The target is small ribosomal subunit protein bS20 from Candidatus Harrisonbacteria.

Target sequence: MITDSAKKAYRQSLRRRARNIERKTKLQKTIKGYKALVVAKKMEEAAKALPNLYAIIDKTAKVGIIKENKANRLKSRLTHLLGSKS

Starting binder sequence: SERKAKIKRLAELLKEQEEKEKKPEEMYENPEAAKDLARQIAALARELGMKEQADELVRDMENMPPPEFPDDVFPPFGYVFIEVELAQLLNQ

Predicted starting complex, target first:
């Protein structure tokens, strides 16, 4: 038998999944925007975009969509694209 | 040249990957096809000198748990780093 508590939990899980899809989409679009700036050699604009990208990556990890160590590695790799090599 | 042909082929495979990312339910239903595409991309990237980027893509793919639901599908982040290197090669 399905209780009122079970029905509420099911509805909350659907809303959580919908929010997580939105967060995944936002992360993907933000990464693609950053990539486009790097590809266009607009490194000052890319650097200005990093704080928002970090916040989105961190939020995605906080809510459990990606692991924290994966988020930290992603941030490090994205930052490295700004030309820390010769 | 052979190098130029590999660059064009890699660009074609990355375009195919980008289109598949728009349809995550298809990646969920056929995960082996998605893995095969990733391996082809990594192999070409490695041949073009992108060895670190290729290794990271394979590692990302191999360490991903299978998704429980179609809305859990999330493509590996490794593709973006190969895409940046390819764009730099095309601008030369």
């Amino acid at each position: 038998m399905i209780t009122d508590s079970a029905k509420k939990a099911y509805r909350q899980s659907l809303r959580r999944r919908a929010r997580n899809i939105e967060r995944k989409t936002k992360l993907q679009k933000t990464i693609k925007g950053y990539k486009a700036l790097v590809v266009a050699k607009k490194m000052e604009e890319a650097a200005k975009a990093l704080p928002n990208l970090y916040a989105i990556i961190d939020k995605t990890a906080k809510v459990g969509i990606i692991k924290e160590n994966k988020a930290n590695r992603l941030k490090s790799r994205l930052t490295h694209l700004l030309g820390s090599k010769s | 040249s052979e190098r130029k042909a590999k660059i064009k082929r890699l660009a074609e495979l990355l375009k195919e990957q980008e289109e598949k990312e728009k349809k995550p339910e298809e990646m969920y239903e056929n995960p082996e096809a998605a893995k095969d595409l990733a391996r082809q991309i990594a192999a070409l990237a490695r041949e073009l000198g992108m060895k670190e980027q290729a290794d990271e893509l394979v590692r990302d793919m191999e360490n991903m748990p299978p998704p429980e639901f179609p809305d859990d599908v999330f493509p590996p982040f490794g593709y973006v780093f190969i895409e940046v290197e390819l764009a730099q090669l095309l601008n030369q």

All structures and effects on binding described here are computed predictions, not measurements.

## Variant 1

Problem: What does F69→Y/P75→F, in a loop of the starting binder, do?

Solution: The pair is predicted to be very helpful and gives the new parent sequence. Y69 rests against target R17, which F69 only grazed, while F75 keeps proline's contact with target Q28. Binder D72 gains a salt bridge to target K24, binder V73 meets the same lysine, and binder V84 reaches target V38. Neither mutation can be credited alone.

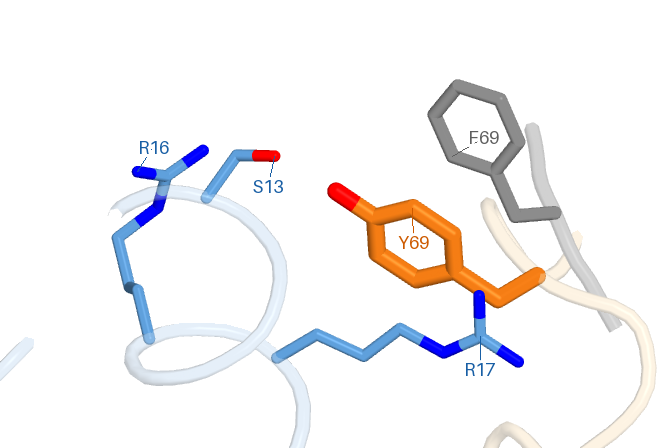
F69→Y is shown with the old side chain in gray, the new one in orange, and target S13, R16 and R17 in blue. Only one of the repeated predictions is pictured each time, with dashes for its possible hydrogen bonds; the discussion ignores those that don't recur across predictions.

## Variant 2

Problem: Can glutamine replace the binder's new tyrosine, as in Y69→Q?

Solution: This is predicted to be very harmful. Q69 still lies against target R17, but binder V73 loses target K24 and binder F77 loses target I66. An aromatic ring may suit arginine's flat, charged end better and so steady the loop.

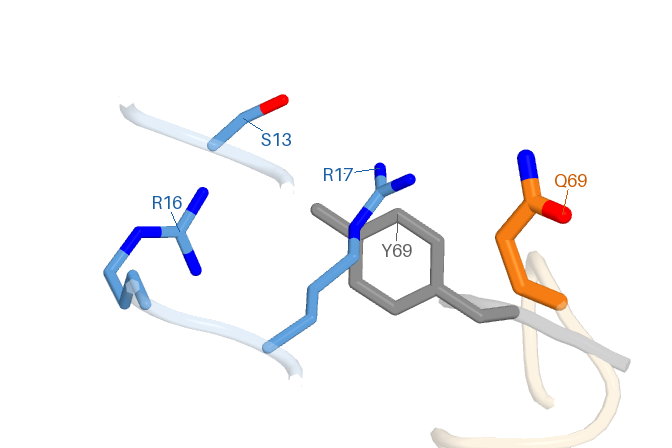
Y69→Q is shown with target S13, R16 and R17.

## Variant 3

Problem: How does V80→K/F81→L, in the binder's fifth helix, fare?

Solution: It is predicted to be very harmful. In the parent, V80 touches target I31 and K35, and F81 sits among target L74, R77, L78 and L81. The variant cannot be placed reliably on the target. Either a positive charge near target K35 or the loss of the ring could be responsible.

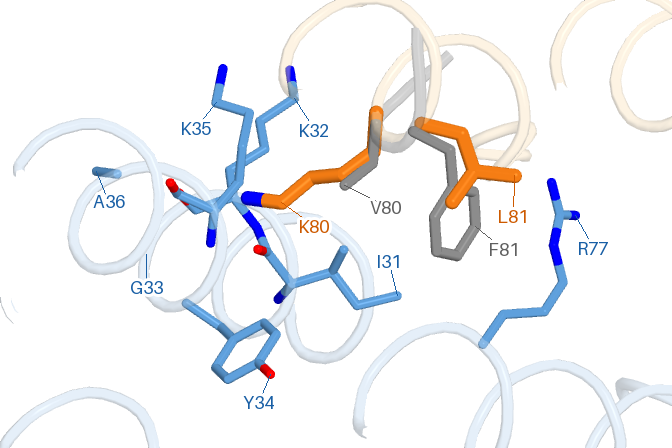
V80→K/F81→L is overlaid on the parent's pose, with target residues including I31, K35 and R77.

## Variant 4

Problem: What happens when V80→P puts proline in that helix?

Solution: The mutation is predicted to be harmless, with no clear gain, so the parent sequence keeps valine. P80 touches target I31 and K35 just as V80 does. Proline often disrupts helices, but its compact, nonpolar ring appears to fit here.

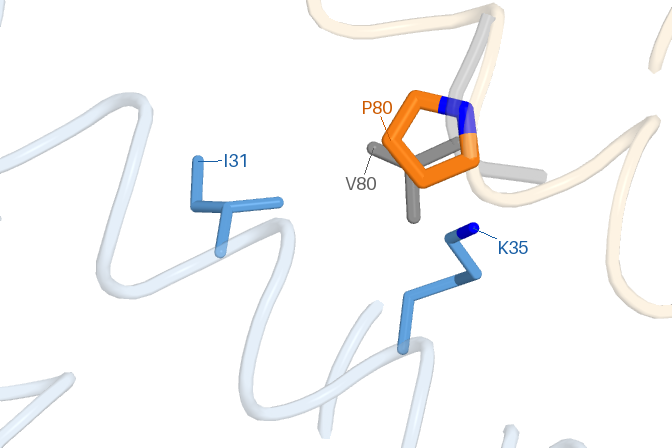
V80→P is shown with target I31 and K35.

## Variant 5

Problem: One turn along the helix, what is the effect of V84→H?

Solution: Histidine is predicted to be very harmful. Binder V84 nestles against target V38 and L81, whereas the variant has no dependable binding pose. A larger, more polar ring probably fits this hydrophobic patch poorly.

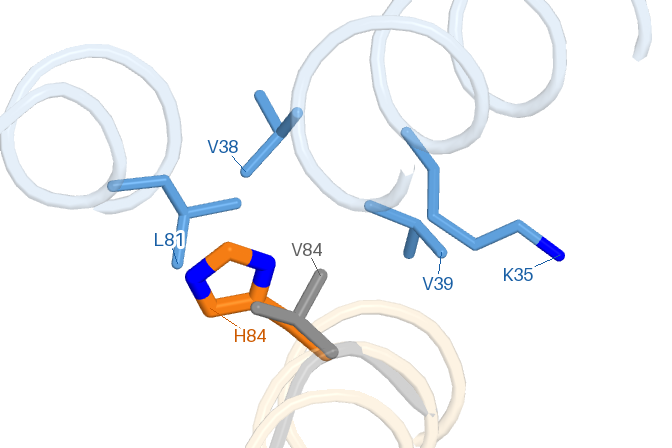
V84→H is overlaid on the parent's pose beside target K35, V38, V39 and L81.

## Variant 6

Problem: F81→M exchanges one hydrophobic binder side chain for another. What follows?

Solution: The exchange is predicted to be very harmful. Phenylalanine contacts target L74, R77, L78 and L81, and with methionine the binder's placement becomes uncertain. Hydrophobicity alone seems insufficient, perhaps because a flexible chain cannot cover these leucines as a broad, rigid ring does.

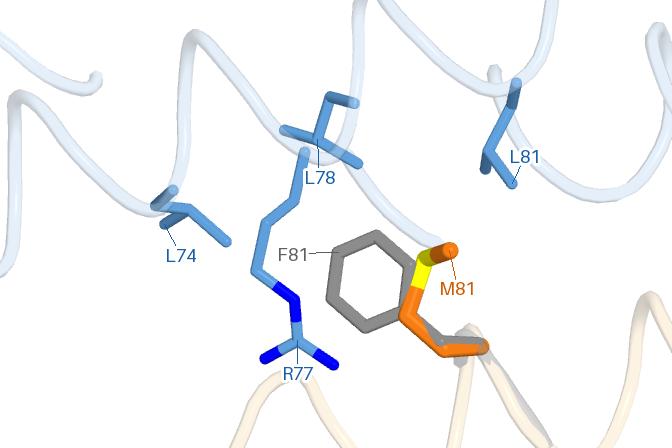
F81→M is overlaid on the parent's pose beside target L74, R77, L78 and L81.

## Variant 7

Problem: What comes of removing two acidic binder side chains with D60→Q/E83→I?

Solution: Together they are predicted to be very harmful, and no trustworthy complex emerges. In the parent, D60 in the fourth helix only brushes target K70 and R77, while E83 in the fifth forms a salt bridge with target K35. Losing that bridge is a plausible cause, though the mutations are not separated.

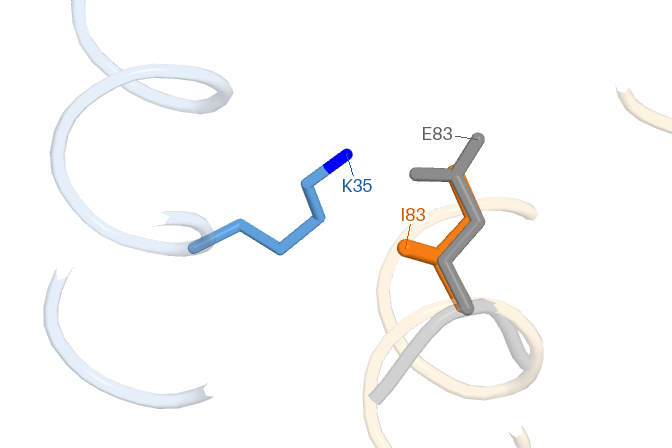
E83→I is overlaid on the parent's pose beside target K35.

## Variant 8

Problem: How does the binder respond to the loop mutation M64→D?

Solution: Aspartate is predicted to be helpful, and it joins the parent sequence. M64 has no lasting contact with the target, but D64 forms a salt bridge with target K70. The gain likely comes from pairing a negative charge with this lysine.

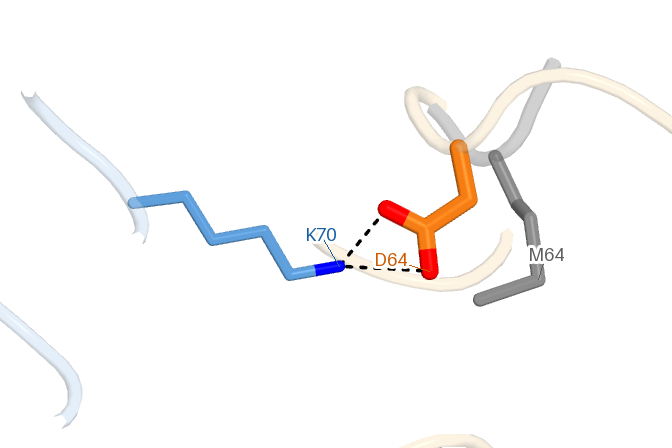
M64→D is shown with target K70.

## Variant 9

Problem: What does D60→N/V80→L do to the updated parent sequence?

Solution: The combination is predicted to be very harmful. N60 skims target K70, as D60 does, and also target R73. L80 retains valine's contacts with target I31 and K35. However, binder F75 loses target I31 and K32, and binder V73 loses target K24, despite some new contacts elsewhere. The longer leucine may crowd F75 away, but the lost charge could matter too.

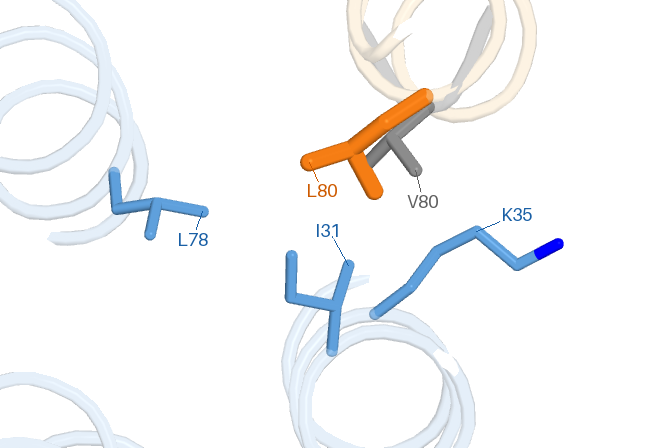
V80→L is shown with target I31, K35 and L78.

## Variant 10

Problem: What is the result of Y69→H/Q88→K, in the binder's loop and fifth helix?

Solution: This variant is predicted to be harmful. H69 stays against target R17, while K88 gives up glutamine's faint contact with target K41. Binder D71 trades its salt bridge to target R17 for simple packing, and binder V73 and F75 lose target K24 and Q28, respectively. The smaller ring may unsettle the loop, or the added lysine may be unwelcome near a basic target.

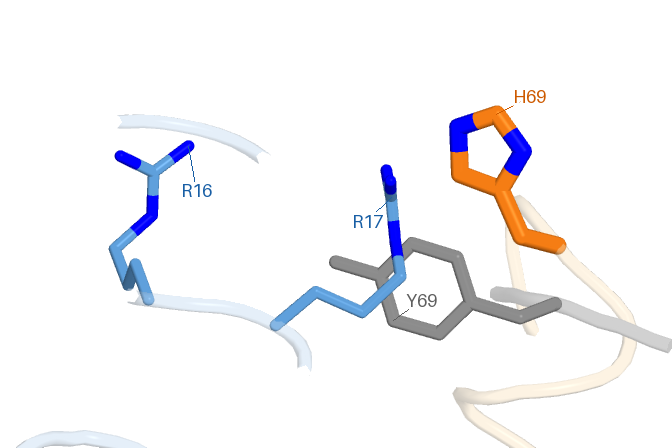
Y69→H is shown with target R16 and R17.

## Variant 11

Problem: How does D60→Q/F75→Y compare with the parent sequence?

Solution: It is predicted to be harmful. Q60 loses aspartate's marginal contact with target K70, and Y75 touches target Q28, I31 and K32 just as F75 does. These contacts do not explain the decline.

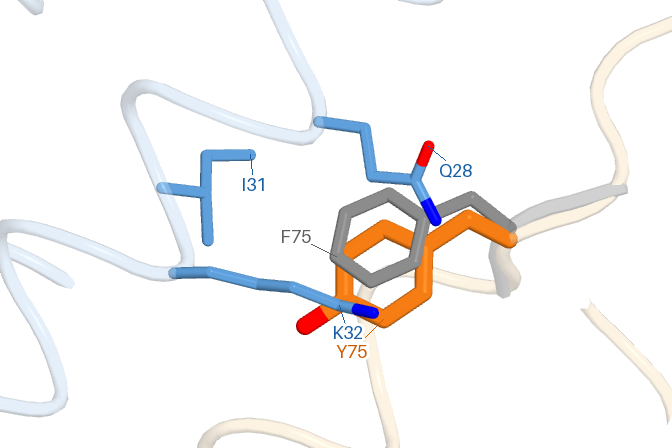
F75→Y is shown with target Q28, I31 and K32.

## Variant 12

Problem: What does E52→L do in the binder's fourth helix?

Solution: Leucine here is predicted to be harmful. E52 has no persistent target contact, and L52 only grazes target R77, yet the binder shifts. Its E21 and P24 reach target Q28 and I21, respectively, while its Y69 leaves target R17 and its F75 leaves target I31 and K32. The new contacts apparently fail to compensate.

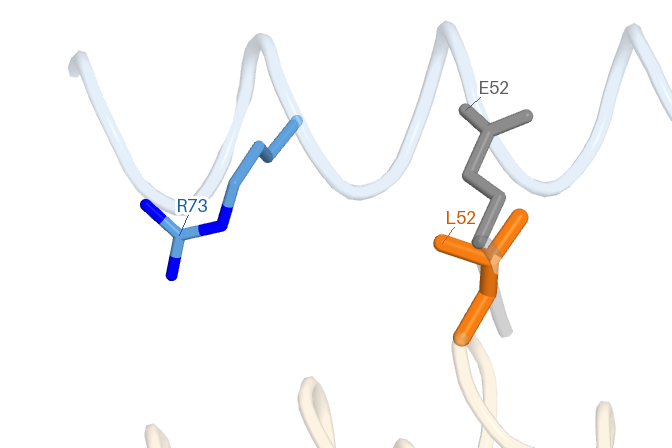
E52→L is shown with target R73.

## Variant 13

Problem: What happens with D71→A/F81→I, one mutation in the loop and one in the fifth helix?

Solution: The pair is predicted to be very harmful and leaves the binding pose unresolved. It removes both the acid that pairs with target R17 and the ring that covers target L74, L78 and L81. Given the result for F81→M, losing the ring might be enough.

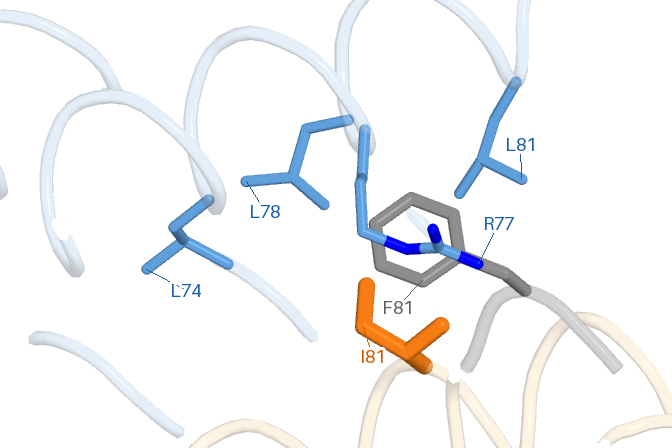
F81→I is shown with target L74, R77, L78 and L81.

## Variant 14

Problem: Can aromatic residues stand in for binder acids, as in D60→Y/E83→W?

Solution: They are predicted to be very harmful, with no reliable placement of the binder. The parent's D60 scarcely reaches target K70, but its E83 pairs with target K35. As with D60→Q/E83→I, extra nonpolar surface seems a poor substitute for negative charge.

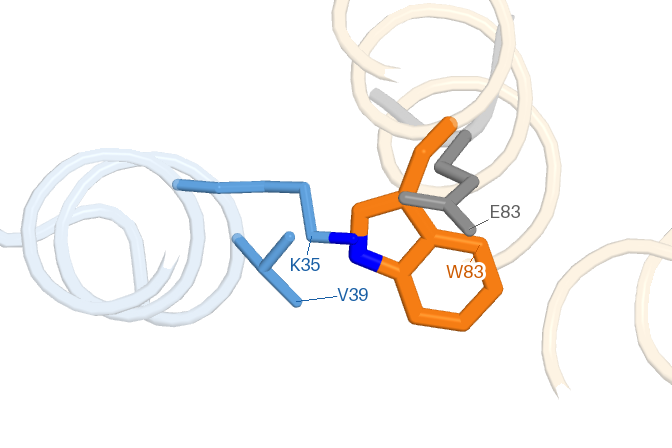
E83→W is shown with target K35 and V39.

## Variant 15

Problem: What is the effect of Y69→R in the binder's loop?

Solution: Arginine is predicted to be very harmful. Where tyrosine lies against target R17, R69 brings a like charge close. Binder V73 loses target K24, and binder F75 loses target I31 and K32, although binder F74 gains target K24 and I66. Repulsion and the missing ring may together rearrange the loop.

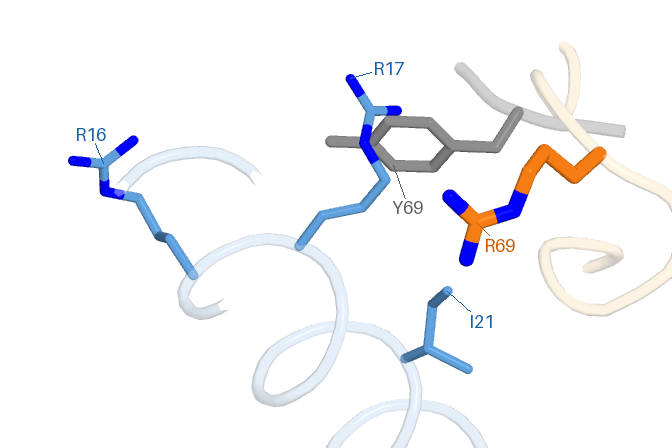
Y69→R is shown with target R16, R17 and I21.

## Variant 16

Problem: How does the fifth helix take F81→D/V84→P?

Solution: These mutations are predicted to be very harmful. The parent's F81 and V84 cover a patch that includes target V38, L74, L78 and L81, and the variant finds no convincing pose. Burying a charge among leucines is probably costly, and proline may distort the helix here even though position 80 accepts it.

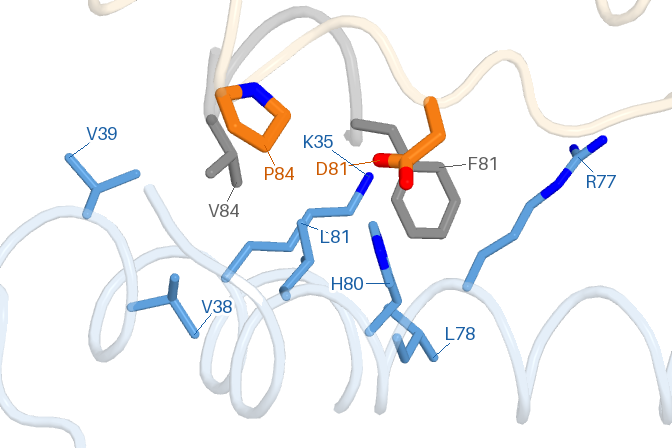
F81→D/V84→P is shown with target residues including V38, R77, L78 and L81.

## Variant 17

Problem: What follows from changing the fourth helix's charges with E56→R/R59→S?

Solution: The change is predicted to be very harmful, leaving the binder's position in doubt. In the parent, E56 forms a salt bridge with target R73 and leans on target R77, while binder R59 sits near the like charge of target R73. Serine could ease that repulsion, but R56 likely creates another in place of the bridge.

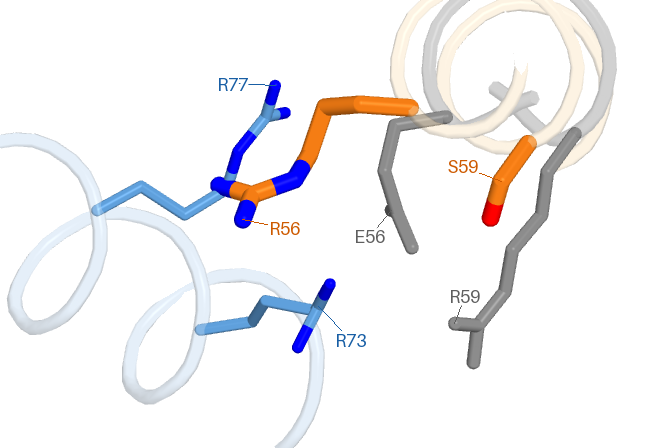
E56→R/R59→S is overlaid on the parent's pose beside target R73 and R77.

## What the predictions favor

The best design is variant 8, which carries F69→Y/P75→F and M64→D. It is predicted to be far better than the start, with a confidently modelled interface.

Final binder sequence: SERKAKIKRLAELLKEQEEKEKKPEEMYENPEAAKDLARQIAALARELGMKEQADELVRDMENDPPPEYPDDVFFPFGYVFIEVELAQLLNQ

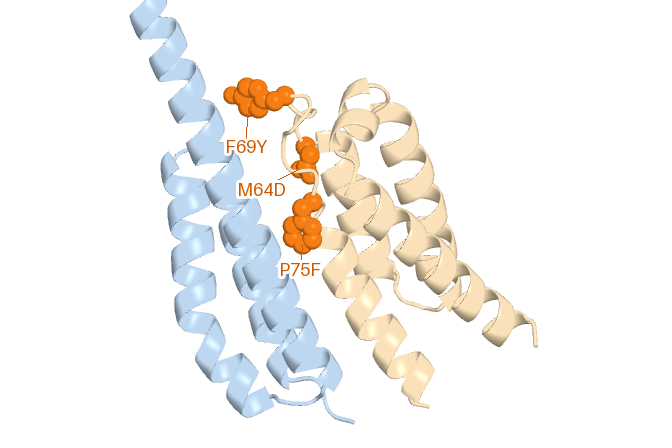
The final complex is shown with the target in pale blue, the binder in pale orange, and the side chains from M64→D/F69→Y/P75→F as orange spheres.

The predictions favor a hydrophobic face on the binder's fifth helix. Binder F77 lies against target L27, I31, I66, K70 and L74, and binder F81 against target L74, R77, L78 and L81. Every variant replacing F81 does far worse. Small nonpolar side chains complete the face: valine or proline at 80, valine at 84, and A87 against target V39. F77 and A87 are never mutated, so their roles rest on contacts alone.

In the preceding loop, the favored design has aromatic rings, with Y69 against target R17 and F75 against target Q28, I31 and K32. Around these, binder acids meet the target's basic residues: E21 pairs with K32, E56 with R73, D64 with K70, D71 with R17, D72 with K24, and E83 with K35. Of these acids, only D64 is tested alone.

The predictions disfavor glutamine or arginine at binder position 69, losing the ring at 81, and histidine at 84. Larger residues at 80 also look unfavorable, though they appear only in paired mutations. Every variant that removes a binder acid does worse, even at E52, which has no steady contact with the target.